Interface substitutions in a nanobody against a Pseudomonas sugar-binding protein

The target is a sugar-binding protein from Pseudomonas, possibly one domain of it, and the binder is a 113-residue nanobody. Both chains are numbered sequentially as shown, not by an antibody scheme. Structures and outcomes alike are computed, not measured: each verdict on binding rests on how a structure prediction model rates the modelled interface.

Target sequence: MQGRLSESINARGEQTHFRYDARGYLIESERPDGRIDRYEVDAAGQLMRYIDPAQKKLQFRYNRSGRVVERLDASG

Starting design: QVQLQESGGGLVQPGGSLRLSCAASGTTISVLYMGWYRQAPGKERELVASIYPDGSTNYAESVEGRFTISRDNVKNTLYLQMNSLKPEDTAMYYCRDDLYSSWGQGTQVTVSS

In silico complex, binder last:
């Protein structure tokens, strides 16, 4: 039961679909209404960028211990 | 490294309430599709509730109106408020982070008189 999910189903039978890269990190989720969240993960396994369904981008920087030290919000 | 730690489970009477917590490290839950799942003995793990990055939520039909998923982005913690608990809610409850396909260790909820 651990591992990737290709979909999840809500109370109304509507599906969210998931796509993963070859490393096993999520790159995309698609909601029942077609809205898509996108993710970019670096070689160290850290989330570098999130892109919401409106194409707004949020970028992250990390310190040496792996904690987020900066968020760059494209929406302002 | 991503770690998820559930807590808040226990033994409760029918009609009672519990609040589960999932403390996350190594990930930023505010941008994730995250969820609570449960597994009763001999059954498959099932979705209970989920939350999208924009705060939209989904619930399994069996818990809708009784359970509320939420999160605290400052504490990086996911919650499940469980009200009006029934014996059928007895299960191990897990939080999940879809980005890394990560599961917590689980917290047991037992509803019995």
């Amino acid at each position: 039961m651990q591992g990737r999910l290709s979909e999840s189903i809500n109370a109304r039978g509507e599906q969210t679909h998931f796509r993963y890269d070859a490393r096993g990190y999520l790159i995309e989720s698609e909601r029942p209404d077609g809205r898509i969240d996108r993710y970019e993960v670096d070689a160290a396994g850290q989330l570098m960028r999130y892109i919401d369904p409106a194409q707004k981008k949020l970028q992250f920087r990390y310190n040496r211990s792996g904690r987020v030290v900066e968020r760059l919000d494209a929406s302002g | 490294q991503v770690q998820l730690q559930e807590s808040g489970g226990g033994l409760v009477q029918p009609g009672g309430s519990l609040r589960l917590s999932c403390a996350a490290s190594g990930t930023t839950i505010s941008v994730l599709y995250m969820g609570w799942y449960r597994q009763a003995p001999g059954k498959e793990r099932e979705l209970v509730a989920s939350i999208y990055p924009d705060g939209s939520t989904n619930y399994a039909e069996s818990v809708e109106g009784r359970f509320t998923i939420s999160r605290d982005n400052v504490k990086n913690t996911l919650y499940l408020q469980m009200n009006s608990l029934k014996p059928e809610d007895t299960a191990m409850y897990y939080c999940r982070d879809d980005l890394y396909s990560s599961w917590g260790q689980g917290t047991q909820v037992t509803v019995s008189s």

In the starting model, all three CDRs of the binder meet the target. In CDR1, the backbone of V31 hydrogen-bonds to target Y39, while Y33 hydrogen-bonds to target S8 and stacks against F18. In CDR2, Y52 hydrogen-bonds to target T16, D54 forms salt bridges with R31 and R35, and N58 hydrogen-bonds to N10. In CDR3, L99 packs among target L26, Y39 and L47, next to Y100, which packs on Y25 and G45. Each design below is made from the running best, which at first is this one.

1. Carrying Y52L, N58D and Y100H, the binder is predicted to bind worse than the running best. In the starting design, Y52 hydrogen-bonds to target T16 and packs on R31, N58 hydrogen-bonds to N10, and Y100 hydrogen-bonds to the backbone of G45 and L47. The model gives no reliable placement for the three replacements, so their contacts cannot be read. One plausible factor is that leucine, being nonpolar, cannot replace the side-chain hydrogen bond of Y52. The starting design is kept.

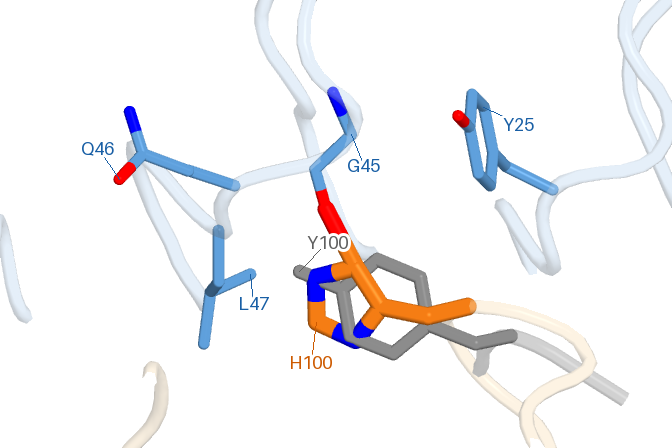
Close-up of Y100H, with the old side chain in gray, the new one in orange and target residues Y25, G45, Q46 and L47 in blue. The close-ups each come from a single predicted structure, whose polar contacts are dashed; the text counts only contacts that most of the models share.

2. As a result of N58S, R96S and L99F, predicted affinity decreases. Before the change, binder N58 bonds to target N10, R96 hydrogen-bonds to the backbone of G3 and packs on L5, and L99 sits against L26, Y39 and L47. The variant's pose is too uncertain to show what replaces these contacts. Serine is much shorter than arginine, so lost reach at position 96 may contribute, though the three substitutions are not separated. The starting design remains the running best.

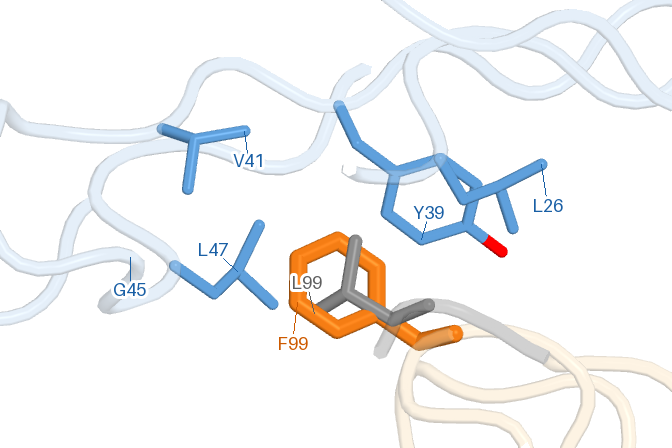
Close-up of L99F beside target residues L26, Y39, V41, G45 and L47.

3. The effect of Y59W, L99W and Y100L on binding is predicted to be detrimental. Y59 pairs backbone to backbone with target A11, L99 does the same with L26, and Y100 uses its side chain to hydrogen-bond to the backbone of G45 and L47. No dependable contacts emerge for the new residues. Leucine at 100 has no polar group with which to keep the tyrosine's bonds, which may be part of the loss. The starting design stays in place.

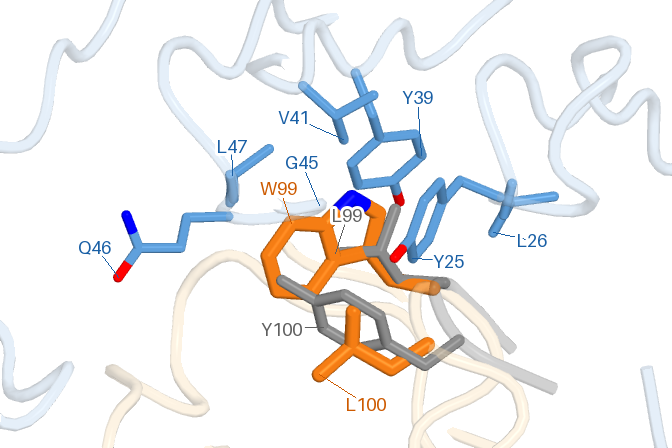
Close-up of L99W and Y100L, with target residues L26, Y39, G45 and L47 among those drawn.

4. Let's talk about T28I and L99P. Together they are predicted to help binding to the target, and by a large margin. T28 only grazes target F60, V68 and R71, whereas I28 packs on L47, F60 and V68. L99 gives up its place against Y39 and L47, and P99 instead packs on F18 and L26, with its backbone hydrogen-bonding to Y20. The whole pose shifts, bringing binder L47 onto target N10 and A11, while Y52 loses its bond to T16. A larger nonpolar side chain at 28 suits its greasy neighbors, a likely contributor, but the two substitutions are not separated. This design becomes the running best, and I28 and P99 carry forward.

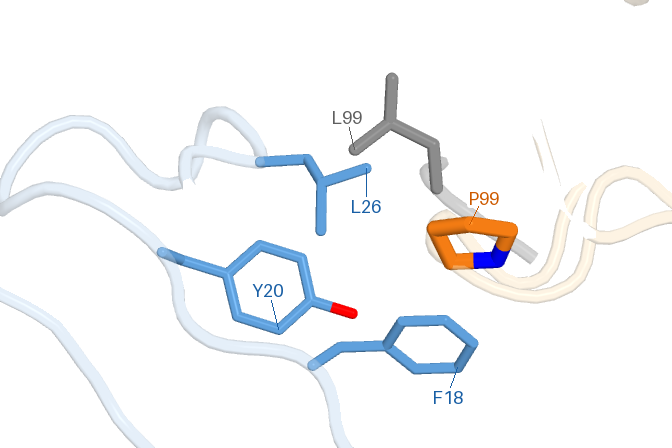
Close-up of L99P, the old binder laid onto the new pose, with target residues F18, Y20 and L26.

5. Carrying D54Y and Y100M, the binder is predicted to bind far worse than the running best. D54 forms salt bridges with target R31 and R35, while Y54 packs on Y50 instead. Y100 packs on Y25 and L26 and bonds to the backbone of L26, but M100 finds no steady partner. Binder Y52 regains its contacts with T16 and R31, evidently without making up the deficit. Removing a negative charge that faces two arginines is a probable cause. The running best is unchanged.

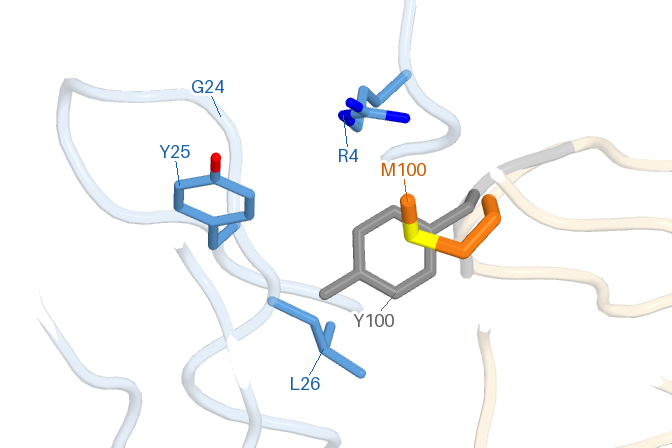
Close-up of Y100M, with target residues R4, G24, Y25 and L26.

6. As a result of L32Y and S101P, predicted affinity decreases sharply. L32 packs on target Y39, and Y32 keeps that contact while adding L26. S101 has no steady contact, whereas P101 packs on L5. Elsewhere, binder Y33 loses F18, P53 loses D37 and Y100 trades Y25 for Y20. Both new side chains gain neighbors, so the contacts do not clearly explain so large a drop. Neither substitution is kept.

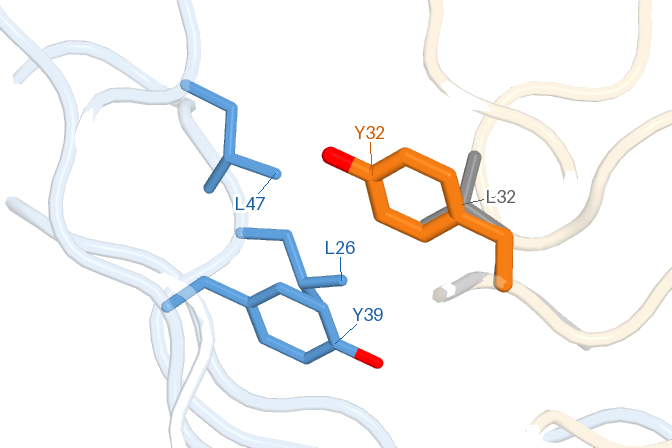
Close-up of L32Y, with target residues L26, Y39 and L47.

7. The effect of N58D and Y100R on binding is predicted to be strongly detrimental. N58 packs on target N10 and R12 and hydrogen-bonds to the backbone of A11 and R12, and D58 turns this into a bond to N10 and a salt bridge with R12. Y100 leaves Y25 and L26, and R100 lands on R4, S6 and Y20. The pose moves, and binder L47 loses N10 and A11. Repulsion between R100 and the like-charged target R4 may weigh against the design. The running best stands.

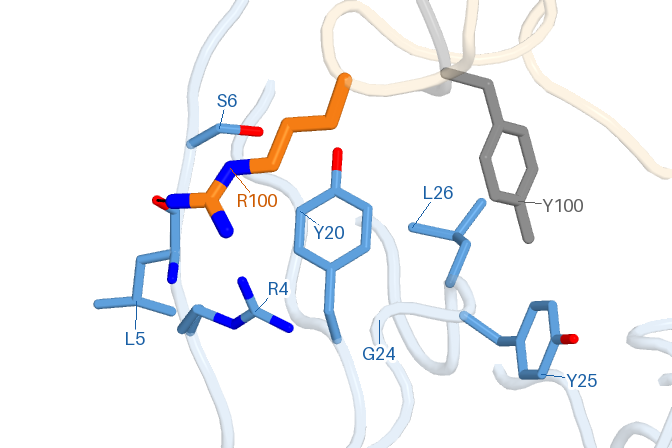
Close-up of Y100R, with target residues R4, L5, S6 and Y20 among those drawn.

8. Let's talk about D54E and Y100M. The pair is predicted to hurt binding to the target. D54 bridges both R31 and R35, while E54 keeps only R31. M100 merely brushes Y20, G24 and L26, where Y100 packed and hydrogen-bonded. Design 5 also carried M100 and fared worse still, so glutamate appears less harmful than tyrosine at position 54, consistent with its retained negative charge. The running best is not replaced.

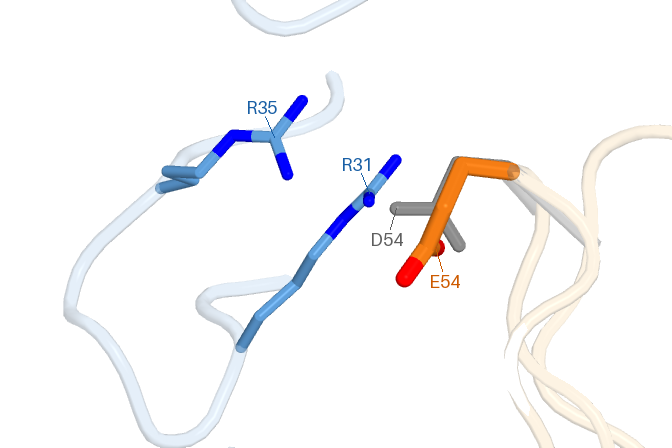
Close-up of D54E, with target residues R31 and R35.

9. Carrying P53Y, D54G and P99I, the binder is predicted to bind far worse than the running best. P53 packs on target D37, D54 pairs with R31 and R35, and P99 rests on F18 and L26 with a backbone bond to Y20. The variant is not modelled surely enough to trace its own contacts. Glycine has no side chain to offer the arginines, which probably matters, but three substitutions share the result. The running best holds its place.

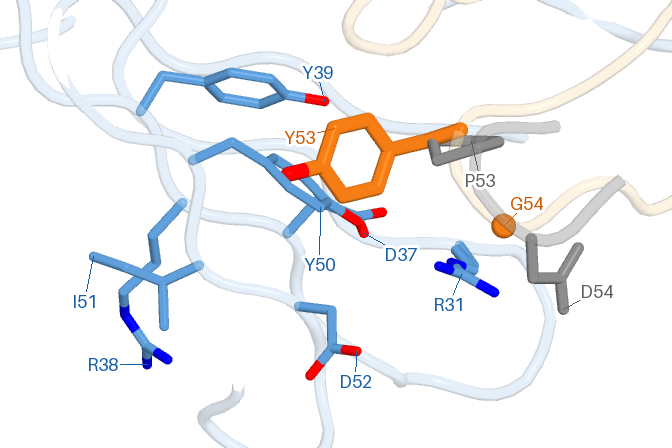
Close-up of P53Y and D54G, the variant laid onto the earlier design's pose, with target residues R31, D37, Y39 and Y50 among those drawn.

10. As a result of I28M and N58D, predicted affinity decreases by a large amount. M28 keeps all the contacts of I28 with target L47, F60 and V68 and adds R71. D58 still packs on N10 and R12 and gains a salt bridge with R12, giving up only a hydrogen bond to that residue's backbone. On paper this looks like an even trade or better, and the contacts do not account for the outcome. I28 and N58 are retained.

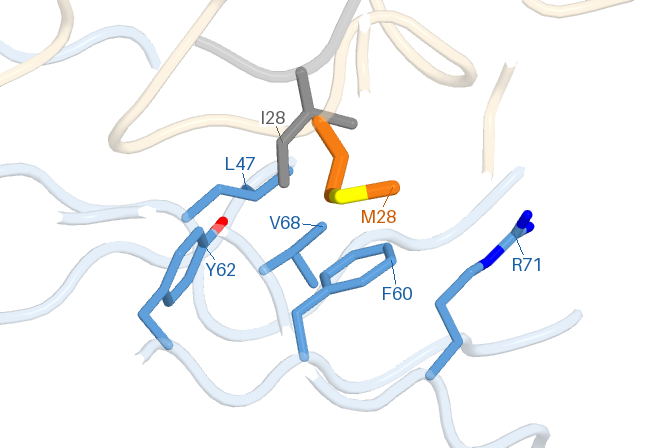
Close-up of I28M, with target residues L47, F60, Y62, V68 and R71.

11. The effect of R96K and P99L on binding is predicted to be detrimental. R96 barely reaches target S8, and K96 has no steady contact. L99 returns to the starting residue and largely to its old site, pairing with L26 through the backbone and packing on Y39 and L47, away from F18 and Y20. Y52 recovers T16 and R31, but V31 no longer packs on Y39. The loss is consistent with proline suiting this pose better, though R96K came along. P99 stays.

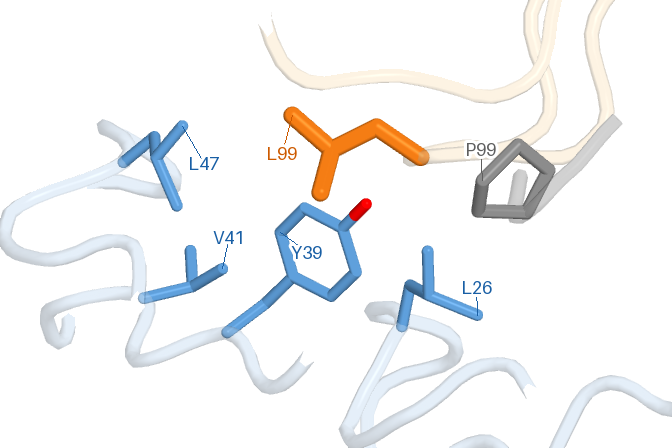
Close-up of P99L, the old binder laid onto the new pose, with target residues L26, Y39, V41 and L47.

12. Let's talk about I28A and N58K. Together they are predicted to hurt binding to the target badly. I28 packs on target L47, F60 and V68, but A28 reaches only F60. N58 gives up R12 and the backbone of A11, and K58 keeps N10 and forms a salt bridge with E14. Alanine's small size leaves less nonpolar contact, a reasonable partial explanation. The running best remains as it was.

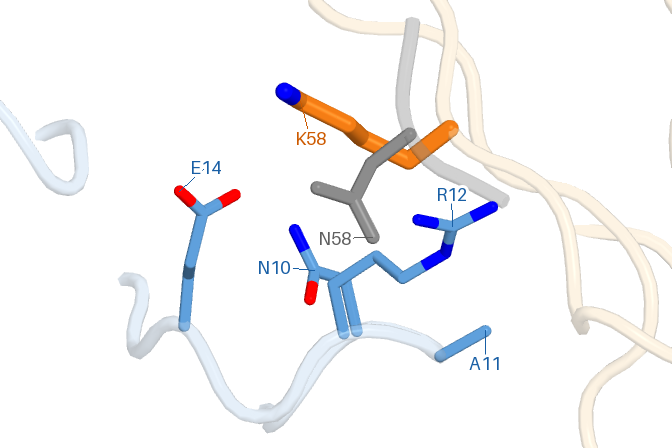
Close-up of N58K, with target residues N10, A11, R12 and E14.

13. Carrying S50Y and D54P, the binder is predicted to bind far worse than the running best. S50 hardly touches target N10, whereas Y50 packs on it and hydrogen-bonds to S8. P54, however, has no steady contact where D54 paired with R31 and R35. Binder Y33 also moves from S8 toward T16 and S29. The missing negative charge at 54 may outweigh what Y50 gains. Neither substitution is adopted.

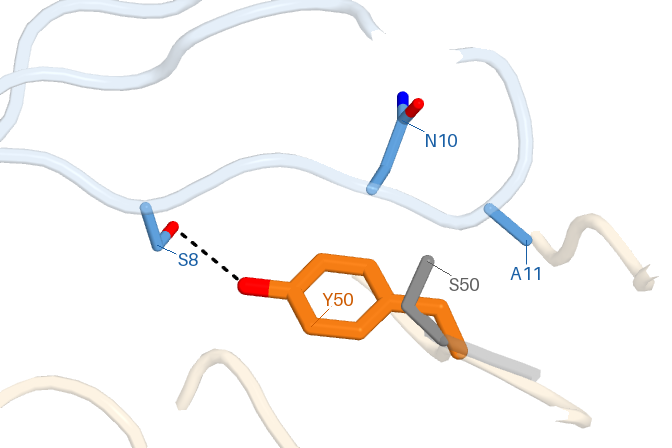
Close-up of S50Y, with target residues S8, N10 and A11.

14. As a result of D54N and Y59E, predicted affinity decreases. N54 only skims target R31, and both salt bridges are gone. Position 59 grazes A11 before and after. Binder V31 stops packing on Y39, and binder L47 leaves A11. Asparagine is close to aspartate in size but uncharged, so the lost charge pairing is a likely factor. D54 and Y59 stay.

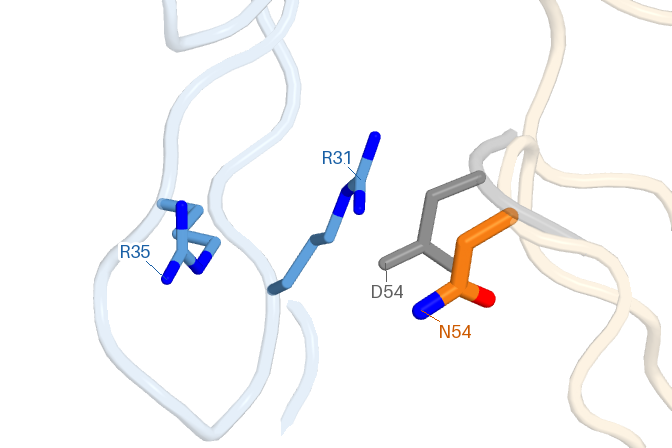
Close-up of D54N, with target residues R31 and R35.

15. The effect of Y59W and P99Y on binding is predicted to be strongly detrimental. P99 packs on target F18 and L26, and its backbone bonds to Y20, while Y59 sits lightly on A11. The replacements have no trustworthy modelled contacts. Tyrosine is much bulkier than proline and may not fit the same space. The running best is again retained.

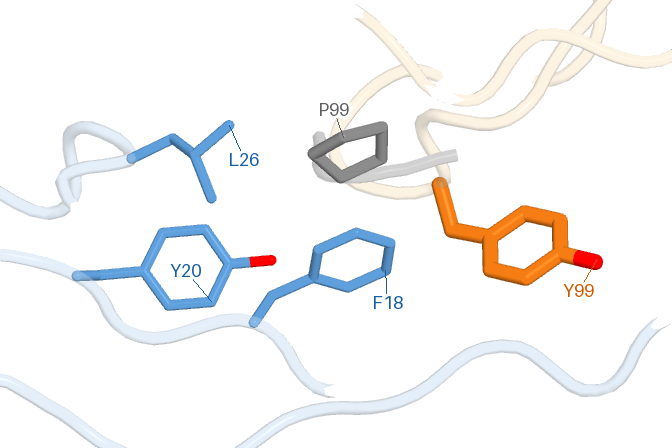
Close-up of P99Y, the variant laid onto the earlier design's pose, with target residues F18, Y20 and L26.

16. Let's talk about L32Y, Y100H and S101Q. As a set, they are predicted to help binding to the target. Y32 packs on L26 as well as Y39, H100 only brushes L26 where Y100 packed and bonded, and Q101 lightly touches S6. Binder D98 gains F18, while D54 loses its bridge to R35 but keeps R31. Y32 made the same two contacts in design 6, which failed, so its companions probably matter. All three substitutions carry forward in the new running best.

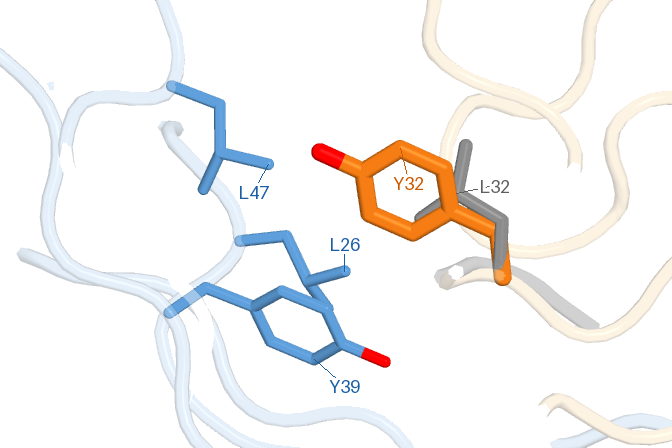
Close-up of L32Y, with target residues L26, Y39 and L47.

The last design is the overall best, predicted to bind far better than the starting one. It carries T28I, L32Y, L99P, Y100H and S101Q.

Final design: QVQLQESGGGLVQPGGSLRLSCAASGTIISVYYMGWYRQAPGKERELVASIYPDGSTNYAESVEGRFTISRDNVKNTLYLQMNSLKPEDTAMYYCRDDPHQSWGQGTQVTVSS

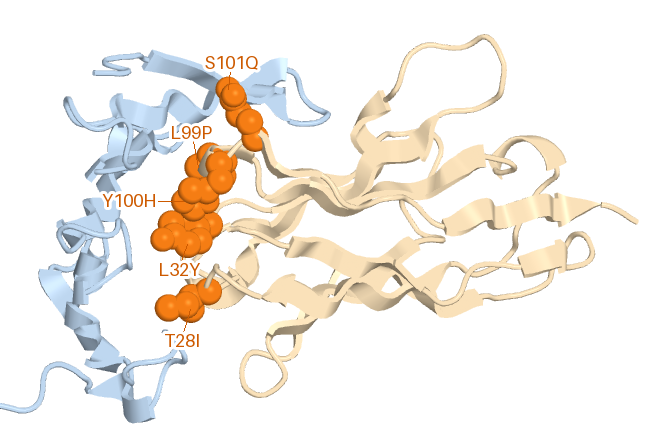
The whole final complex, target in pale blue and binder in pale orange, with the side chains that differ from the start as orange spheres.

What this target wants from a binder, as far as the predictions show, is nonpolar and aromatic contact flanked by well-placed polar groups. At position 28 they favor isoleucine against target F60 and V68; methionine and alanine both lose, though each came with a change at 58. At 32, tyrosine can serve L26 and Y39, but only one of its two designs succeeds. Proline at 99, beside F18, L26 and Y20, is favored over every alternative tried, always in company. Aspartate at 54 is the clearest case for charge: it faces R31, and every replacement loses, with glutamate apparently milder than tyrosine. Asparagine at 58 suits N10, A11 and R12, and even an added salt bridge there brings no predicted gain. Position 100 is less settled, since histidine appears in both a losing and a winning set, while leucine, methionine and arginine appear only in losing ones. The predictions therefore favor keeping D54, N58 and P99, and avoiding positive charge near target R4.